A proline at the start of a helix marks one edge of the site considered here, on the small subunit of acetolactate synthase from Paenibacillus. The binder is a minibinder of 63 residues. Every structure and every effect on binding below is computed, not measured.

The target sequence is MKRQTIAVLVNNQPGVLQRVAGLFGRRGFNIDSLTVGESEDPGLSRMIIVTSGDDKVLEQVQKQLNKLIDVVQITDLTAHPLKERM

The starting binder is MPKKYSREELERSGREIAAELVEFLKKNGAKTVTVRGKSYSPDEAREALAEFFLSKFLAAQNR

Folding the sequences together gives this model.
Amino acid sequence: MKRQTIAVLVNNQPGVLQRVAGLFGRRGFNIDSLTVGESEDPGLSRMIIVTSGDDKVLEQVQKQLNKLIDVVQITDLTAHPLKERM
Amino acid sequence: MPKKYSREELERSGREIAAELVEFLKKNGAKTVTVRGKSYSPDEAREALAEFFLSKFLAAQNR
Repeated sequence: MKRQTIAVLVNNQPGVLQRVAGLFGRRGFNIDSLTVGESEDPGLSRMIIVTSGDDKVLEQVQKQLNKLIDVVQITDLTAHPLKERM
Repeated sequence: MPKKYSREELERSGREIAAELVEFLKKNGAKTVTVRGKSYSPDEAREALAEFFLSKFLAAQNR
């Protein structure tokens, strides 16, 4: 088991965040923590999800999230965690 | 064109999303939720998440 961190950038539409959370729940992830915050674009939100799971499962979730029209970007931060506010 | 929602609709949606996330996080054993740089337990984060989502929905609608 490996702790993994992903950042998801999504449109600020009411149903979008529910769909993102539902994908994680349906795939059986453990979610260790959730961070939500501002993005540079006020129309977007950034979610930081720390999970413990298999790399293969996380990769499949990322592929499914990328298919959602309202998910703008997904970034795997496990190897490059947020270091400073830049 | 962006669809306009009432403030009440956005508040309800934000609360519903926050509740859903909190219940999901608790079910999965999550211990912390961080909202705008402040850390909470999942139960304590419910209000902060609802307020965060409402503020983002309003900002997107008013762009």

Each mutant is built on the template, meaning the best design so far, and compared with it. The first template is the starting binder, for which no reliable bound arrangement is predicted.

Is Lys56Gln, in the binder's second helix, predicted to help or hurt? It helps. The binder now settles into a defined position, with Gln56 lying against target Asn12 and hydrogen bonding to target Ser45. A neutral amide may suit this polar spot better than a long, charged lysine, although there are no dependable earlier contacts to compare. This mutant becomes the template.

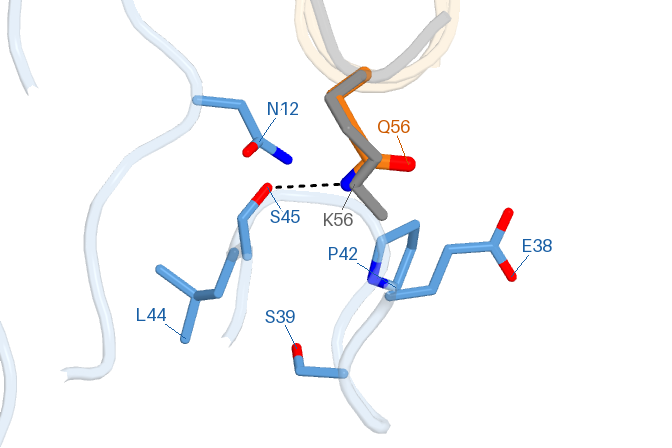
Lys56Gln near target Asn12 and Ser45, with the old side chain gray, the new one orange and target residues blue. Dashes in these pictures mark polar contacts in a single prediction; some don't hold up in repeat predictions, and the text doesn't count them.

For the mutant with Leu21Phe and Asn28Ser, both in the first helix, which way does predicted binding move? Upward. Binder Leu21 reached only target Ala21, while the phenylalanine also reaches Leu34 and Met47, plausibly filling a hydrophobic space between the target's helix and sheet. Binder Ser28 rests on target Ile31 and bonds to its backbone, replacing a backbone-to-backbone bond from Asn28. The following binder loop loses two backbone bonds to the target. Neither replacement can be credited alone, and both are carried forward.

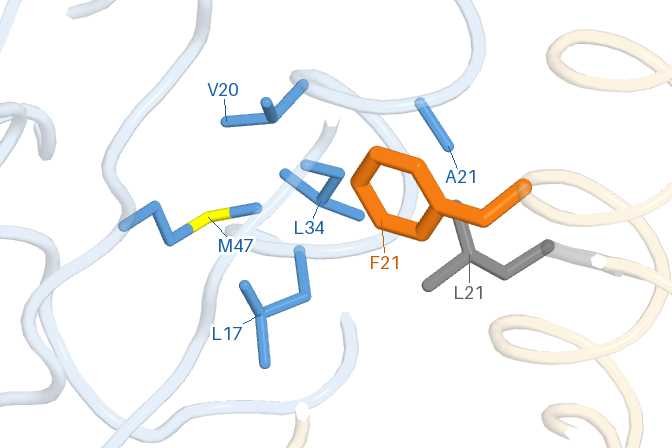
Leu21Phe with target Leu17, Val20, Ala21, Leu34 and Met47.

With Glu20Thr in the first helix and Phe53Asn in the second, does predicted binding drop? Yes, it drops. Binder Glu20 lay against target Ala21 and Phe53 against target Leu17, but the shorter replacements only graze these partners. Binder Leu49 also loses target Val36. Trading an aromatic ring for a small polar amide beside a leucine is the likelier cost, though the pair is not separated. The template stays.

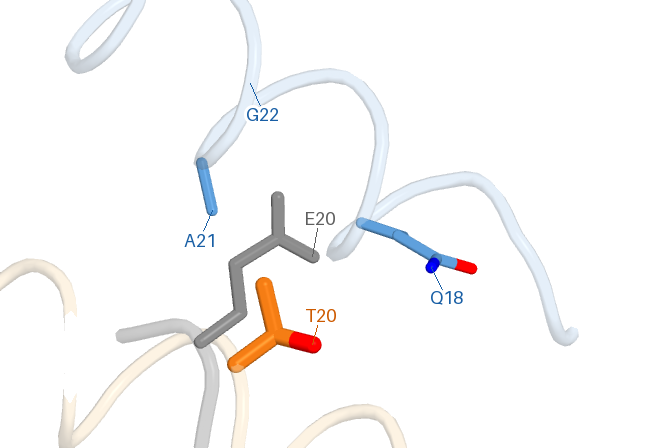
Glu20Thr with target Gln18, Ala21 and Gly22.

Would Leu25Ile, Ala30Glu, Val35Leu and Phe57Tyr together weaken or strengthen the binder's modelled grip? They weaken it. Binder Ile25 and Leu35, in the first helix and a strand, keep their predecessors' partners. In the binder's loop, Ala30 touched target Asp32, whereas Glu30 finds no lasting contact, perhaps because like charges repel. In the second helix, Tyr57 keeps target Asn12, Gln13 and Pro14 but loses Leu17. New hydrogen bonds from binder Ser13 to target Gln18 do not save the mutant, and all four replacements are dropped.

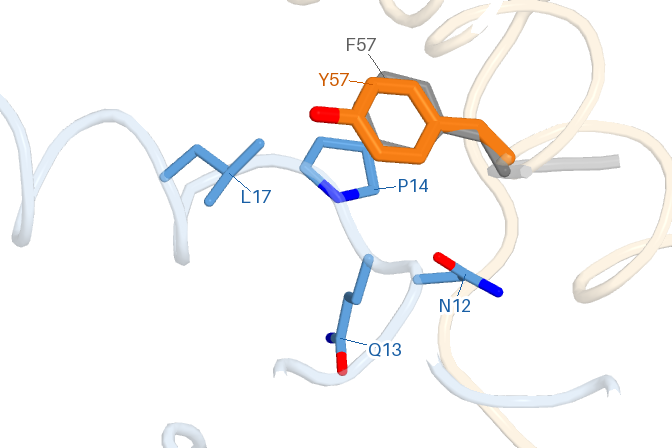
Phe57Tyr with target Asn12, Gln13, Pro14 and Leu17.

Is predicted binding lower or higher after Gln56Ile and Phe57Lys, neighbors in the second helix? Far lower, and the binder no longer has a reliable position. Isoleucine cannot make the hydrogen bond from binder Gln56 to target Ser45, and lysine brings a charge to where binder Phe57 covered target Pro14 and Leu17. Either mismatch could be responsible. The template is unchanged.

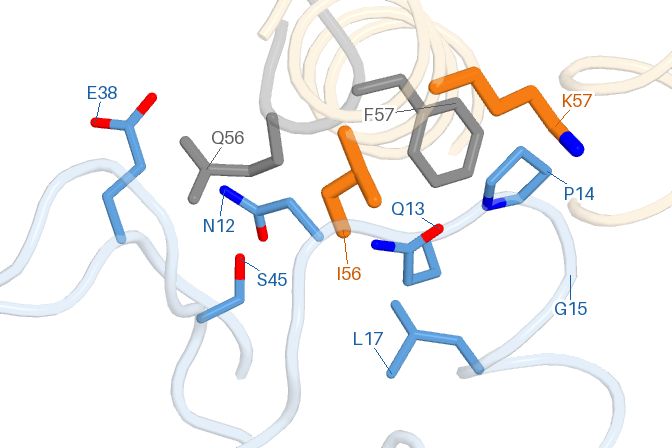
Gln56Ile and Phe57Lys with target Asn12, Gln13, Pro14, Leu17 and Ser45.

Do Ser13Phe and Phe24Val in the first helix, with Leu54Phe and Phe57Met in the second, help or hurt in the prediction? They help greatly. Binder Phe13 offers target Pro14 a broader nonpolar face than serine did. Binder Val24 keeps target Phe24 and Ile31 while giving up Gly25 and Phe29, and Met57 keeps target Gln13, Pro14 and Leu17 while giving up Asn12. Binder position 54 has no lasting target contact either way.

Elsewhere, binder Tyr5 gains target Pro14, Phe21 gains target Ile31, and Phe53 gains target Met47. The two slimmer side chains may let the helices seat better, but the gain belongs to the set. All four enter the template.

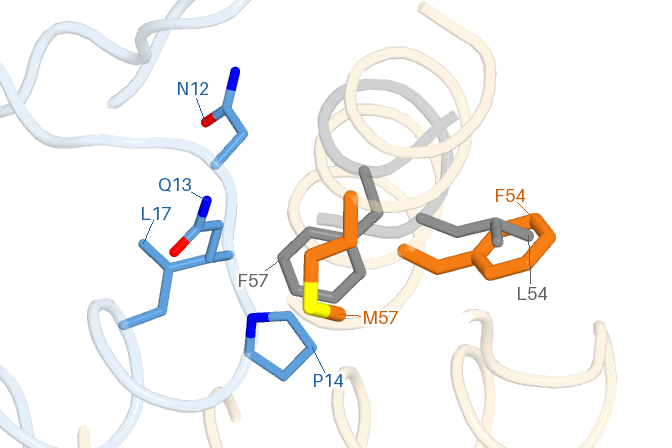
Phe57Met and Leu54Phe with target Asn12, Gln13, Pro14 and Leu17.

In which direction do Phe13Tyr and Leu25Trp, both in the first helix, send predicted binding? Steeply downward. Binder Tyr13 still meets target Pro14. Trp25 keeps target Ile31 and Leu34 but loses Ser33, while binder Ser28 and Arg36 lose packing against target Ile31 and Glu38, respectively. The bulky tryptophan may push the binder off the target's strand, although the added tyrosine hydroxyl could also be costly. Neither is kept.

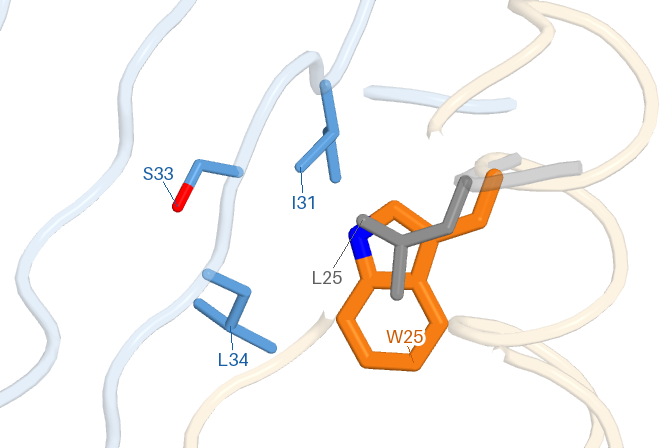
Leu25Trp with target Ile31, Ser33 and Leu34.

Consider Phe21Leu with Ser28Val in the same helix: does predicted binding fall? Yes, it falls. Binder Leu21 retains target Ala21 and Leu34 but lacks the ring's reach to Val20, Ile31 and Met47. Binder Val28 touches target Phe29 and Ile31, but has no hydroxyl for the bond serine made to the Ile31 backbone. This agrees with the earlier gain from Phe21 and Ser28, again without separating them, and the template retains both.

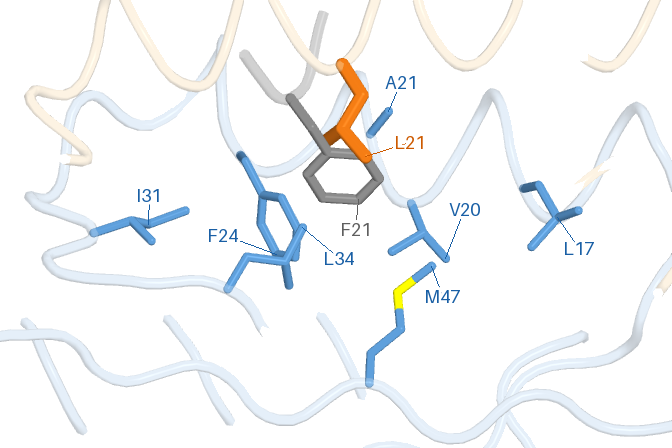
Phe21Leu with target Val20, Ala21, Ile31, Leu34 and Met47.

Is the modelled grip weakened or strengthened by Ile17Phe and Glu20Met in the first helix, plus Phe52Gln and Ala60His in the second? It is greatly weakened. Binder Phe17 adds target Pro14 to its contacts and His60 adds a hydrogen bond to target Gln13, while Met20 loses a bond to the target's Gly22 backbone. Binder Phe52 had covered target Val36, Gly37 and Ser45, whereas Gln52 only brushes that part of the sheet. Losing this flat cover is a plausible cause, though crowding by the larger residues is also possible. The template stands.

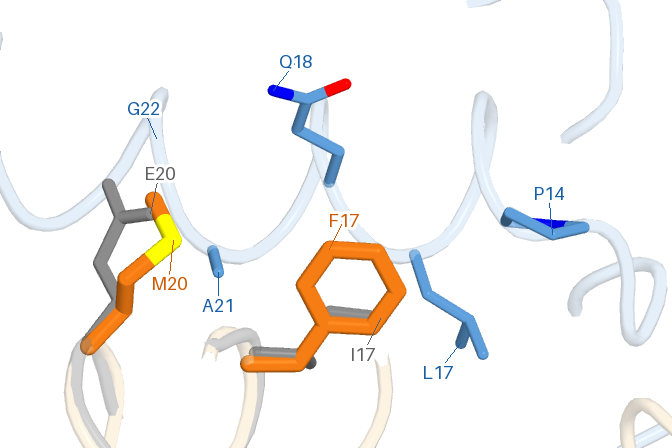
Ile17Phe and Glu20Met with target Pro14, Leu17, Gln18, Ala21 and Gly22.

After Lys4Arg, in the binder's opening loop, and Glu20Ile, is predicted binding lower or higher? Neither; it is essentially the same. Binder position 4 stays clear of the target. Ile20 rests on target Ala21 as the glutamate did, but lacks its bond to the Gly22 backbone, and binder Phe21 loses target Val20. That hydrogen bond appears dispensable. The mutant is not adopted.

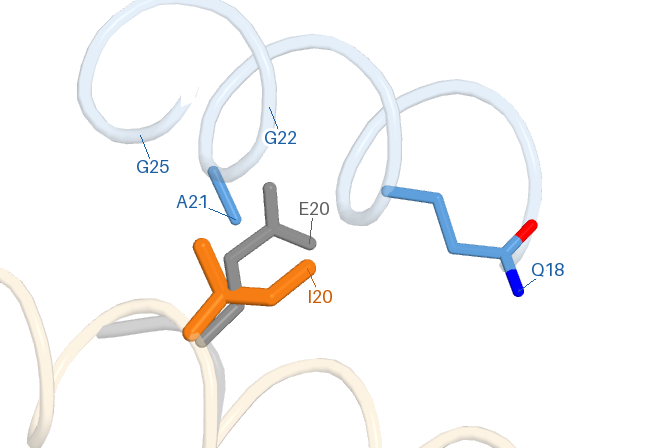
Glu20Ile with target Gln18, Ala21, Gly22 and Gly25.

Are Leu49Ile and Phe52Met, in the second helix, expected to help or hurt? They hurt. Binder Leu49 sat on target Val36, but Ile49 merely skims Leu34. Binder Met52 keeps target Val36 and Gly37 and loses Ser45, and the hydrogen bond from binder Gln56 to that serine disappears too. Both replacements are nonpolar, which suggests that shape matters against this sheet as well as hydrophobicity. The template keeps its leucine and phenylalanine.

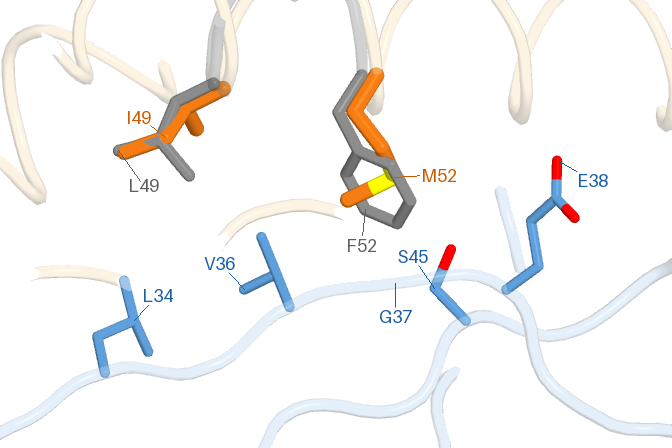
Phe52Met and Leu49Ile with target Leu34, Val36, Gly37 and Ser45.

For Leu25Met alone, in the first helix, which way does predicted binding go? There is no clear change. Binder Met25 keeps target Ile31 and Leu34 and loses Ser33. Tryptophan lost the same contact, so that loss alone is unlikely to explain its mutant's steep fall. A flexible side chain of about leucine's size seems to fit here, and Leu25 remains in the template.

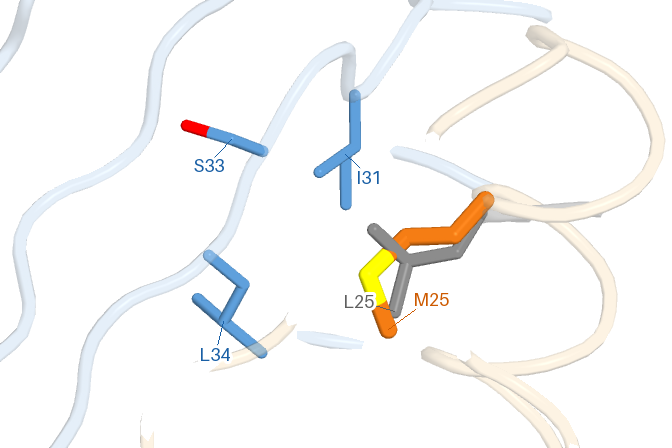
Leu25Met with target Ile31, Ser33 and Leu34.

Take Val24Tyr in the first helix with Arg36His in the loop after the binder's strand: does predicted binding drop? Yes, sharply. Binder Tyr24 touches more of the target than valine did, adding Gly25, Gly28 and Phe29 and a bond to the Phe29 backbone. However, binder Arg36 had a salt bridge with target Glu38 and a backbone bond with target Val36, and His36 keeps neither. Binder Phe21 also loses target Ile31, a contact it gained when position 24 became small. The lost anchor, the returning bulk, or both may be at fault, and the template stays.

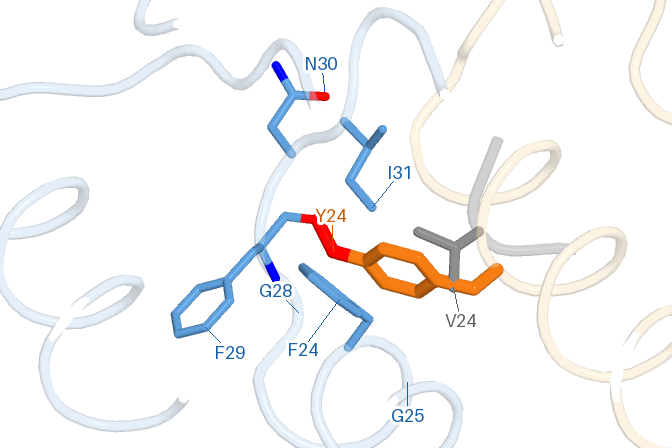
Val24Tyr with target Phe24, Gly25, Gly28, Phe29 and Ile31.

Do Lys27Arg in the first helix and Arg63Gln at the binder's C terminus weaken or strengthen the modelled grip? They strengthen it. Binder Lys27 had no lasting contact, whereas Arg27 hydrogen bonds to the backbone of target Phe24 and Phe29. Its guanidinium group has several donors, well suited to the carbonyls exposed where a helix ends. Binder position 63 hardly meets the target in either form, and Phe53 loses target Met47. Arginine is the likelier contributor, though it is not tested alone. Both replacements join the template.

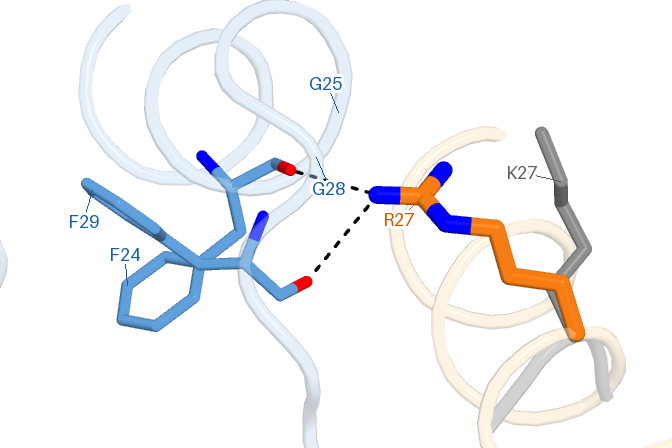
Lys27Arg with target Phe24, Gly25, Gly28 and Phe29.

Is predicted binding lower or higher after Ala48Lys in the second helix? Neither. Binder position 48 makes no lasting target contact with either side chain, which probably explains why the added length and charge are tolerated. Ala48 is retained.

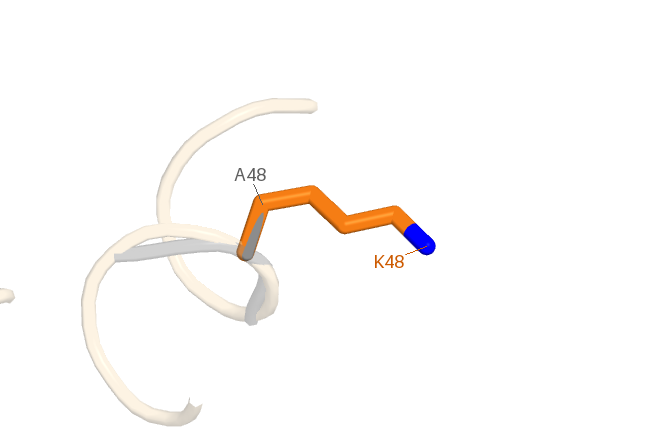
Ala48Lys, with no target residue close enough to be drawn.

Is Glu20Ile on its own predicted to help or hurt? Neither. In this template, binder Glu20 simply rests on target Ala21, and isoleucine does the same, while binder Leu49 loses target Leu34. As in the pairing with Lys4Arg, the glutamate's charge seems unnecessary. The template is unchanged.

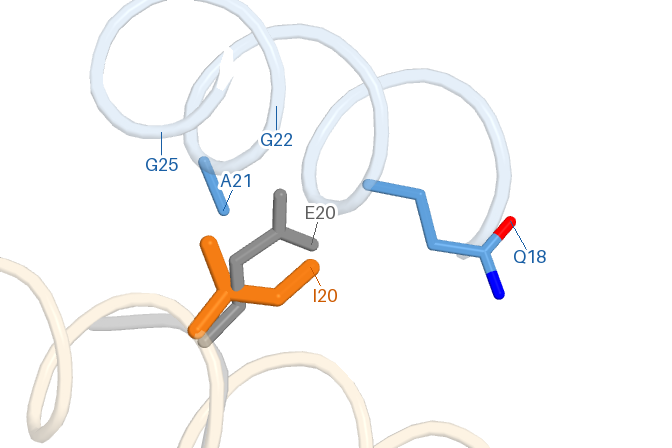
Glu20Ile with target Gln18, Ala21, Gly22 and Gly25.

The best design overall carries Ser13Phe, Leu21Phe, Phe24Val, Lys27Arg, Asn28Ser, Leu54Phe, Lys56Gln, Phe57Met and Arg63Gln. It is predicted to bind far better than the starting binder, with a confidently modelled interface.

Its sequence is MPKKYSREELERFGREIAAEFVEVLKRSGAKTVTVRGKSYSPDEAREALAEFFFSQMLAAQNQ

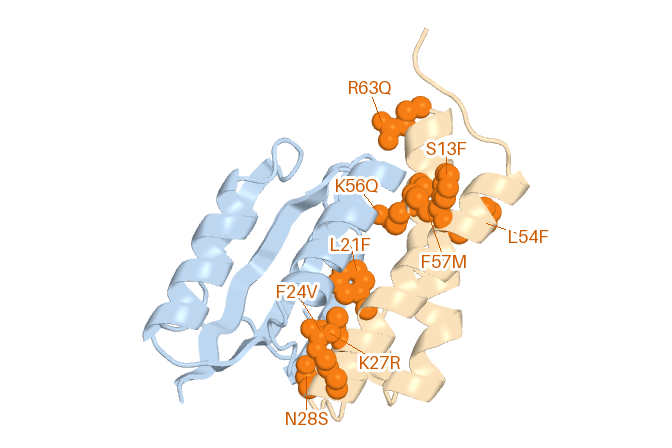
The whole final complex, with the target pale blue, the binder pale orange and side chains that differ from the start as orange spheres.

The predictions favor a binder that covers the target's helix and neighboring sheet with well-fitted nonpolar side chains. These include an aromatic ring at binder position 21, reaching target Ala21, Leu34 and Met47, a small residue at 24, and leucine or methionine at 25 beside target Ile31. Binder Phe13, Phe53 and Met57 cover the target's Pro14 and Leu17 patch, while Leu49 and Phe52 lie over target Val36.

Around this core, the predictions favor specific polar partners: binder Gln56 for target Ser45, Arg27 and Ser28 for the target backbone at Phe24, Phe29 and Ile31, and Arg36 for target Glu38. Binder Thr34 and Arg36 also pair through their backbones with the target's strand. Binder positions 4 and 48 tolerate the replacements tried, and 20 accepts isoleucine.

The changes to avoid, inferred from mutants with several replacements, are polar or charged side chains at binder positions 52, 53 and 57, large rings at 24 and 25, an acid facing target Asp32, and removal of the polar partners at 28, 36 and 56.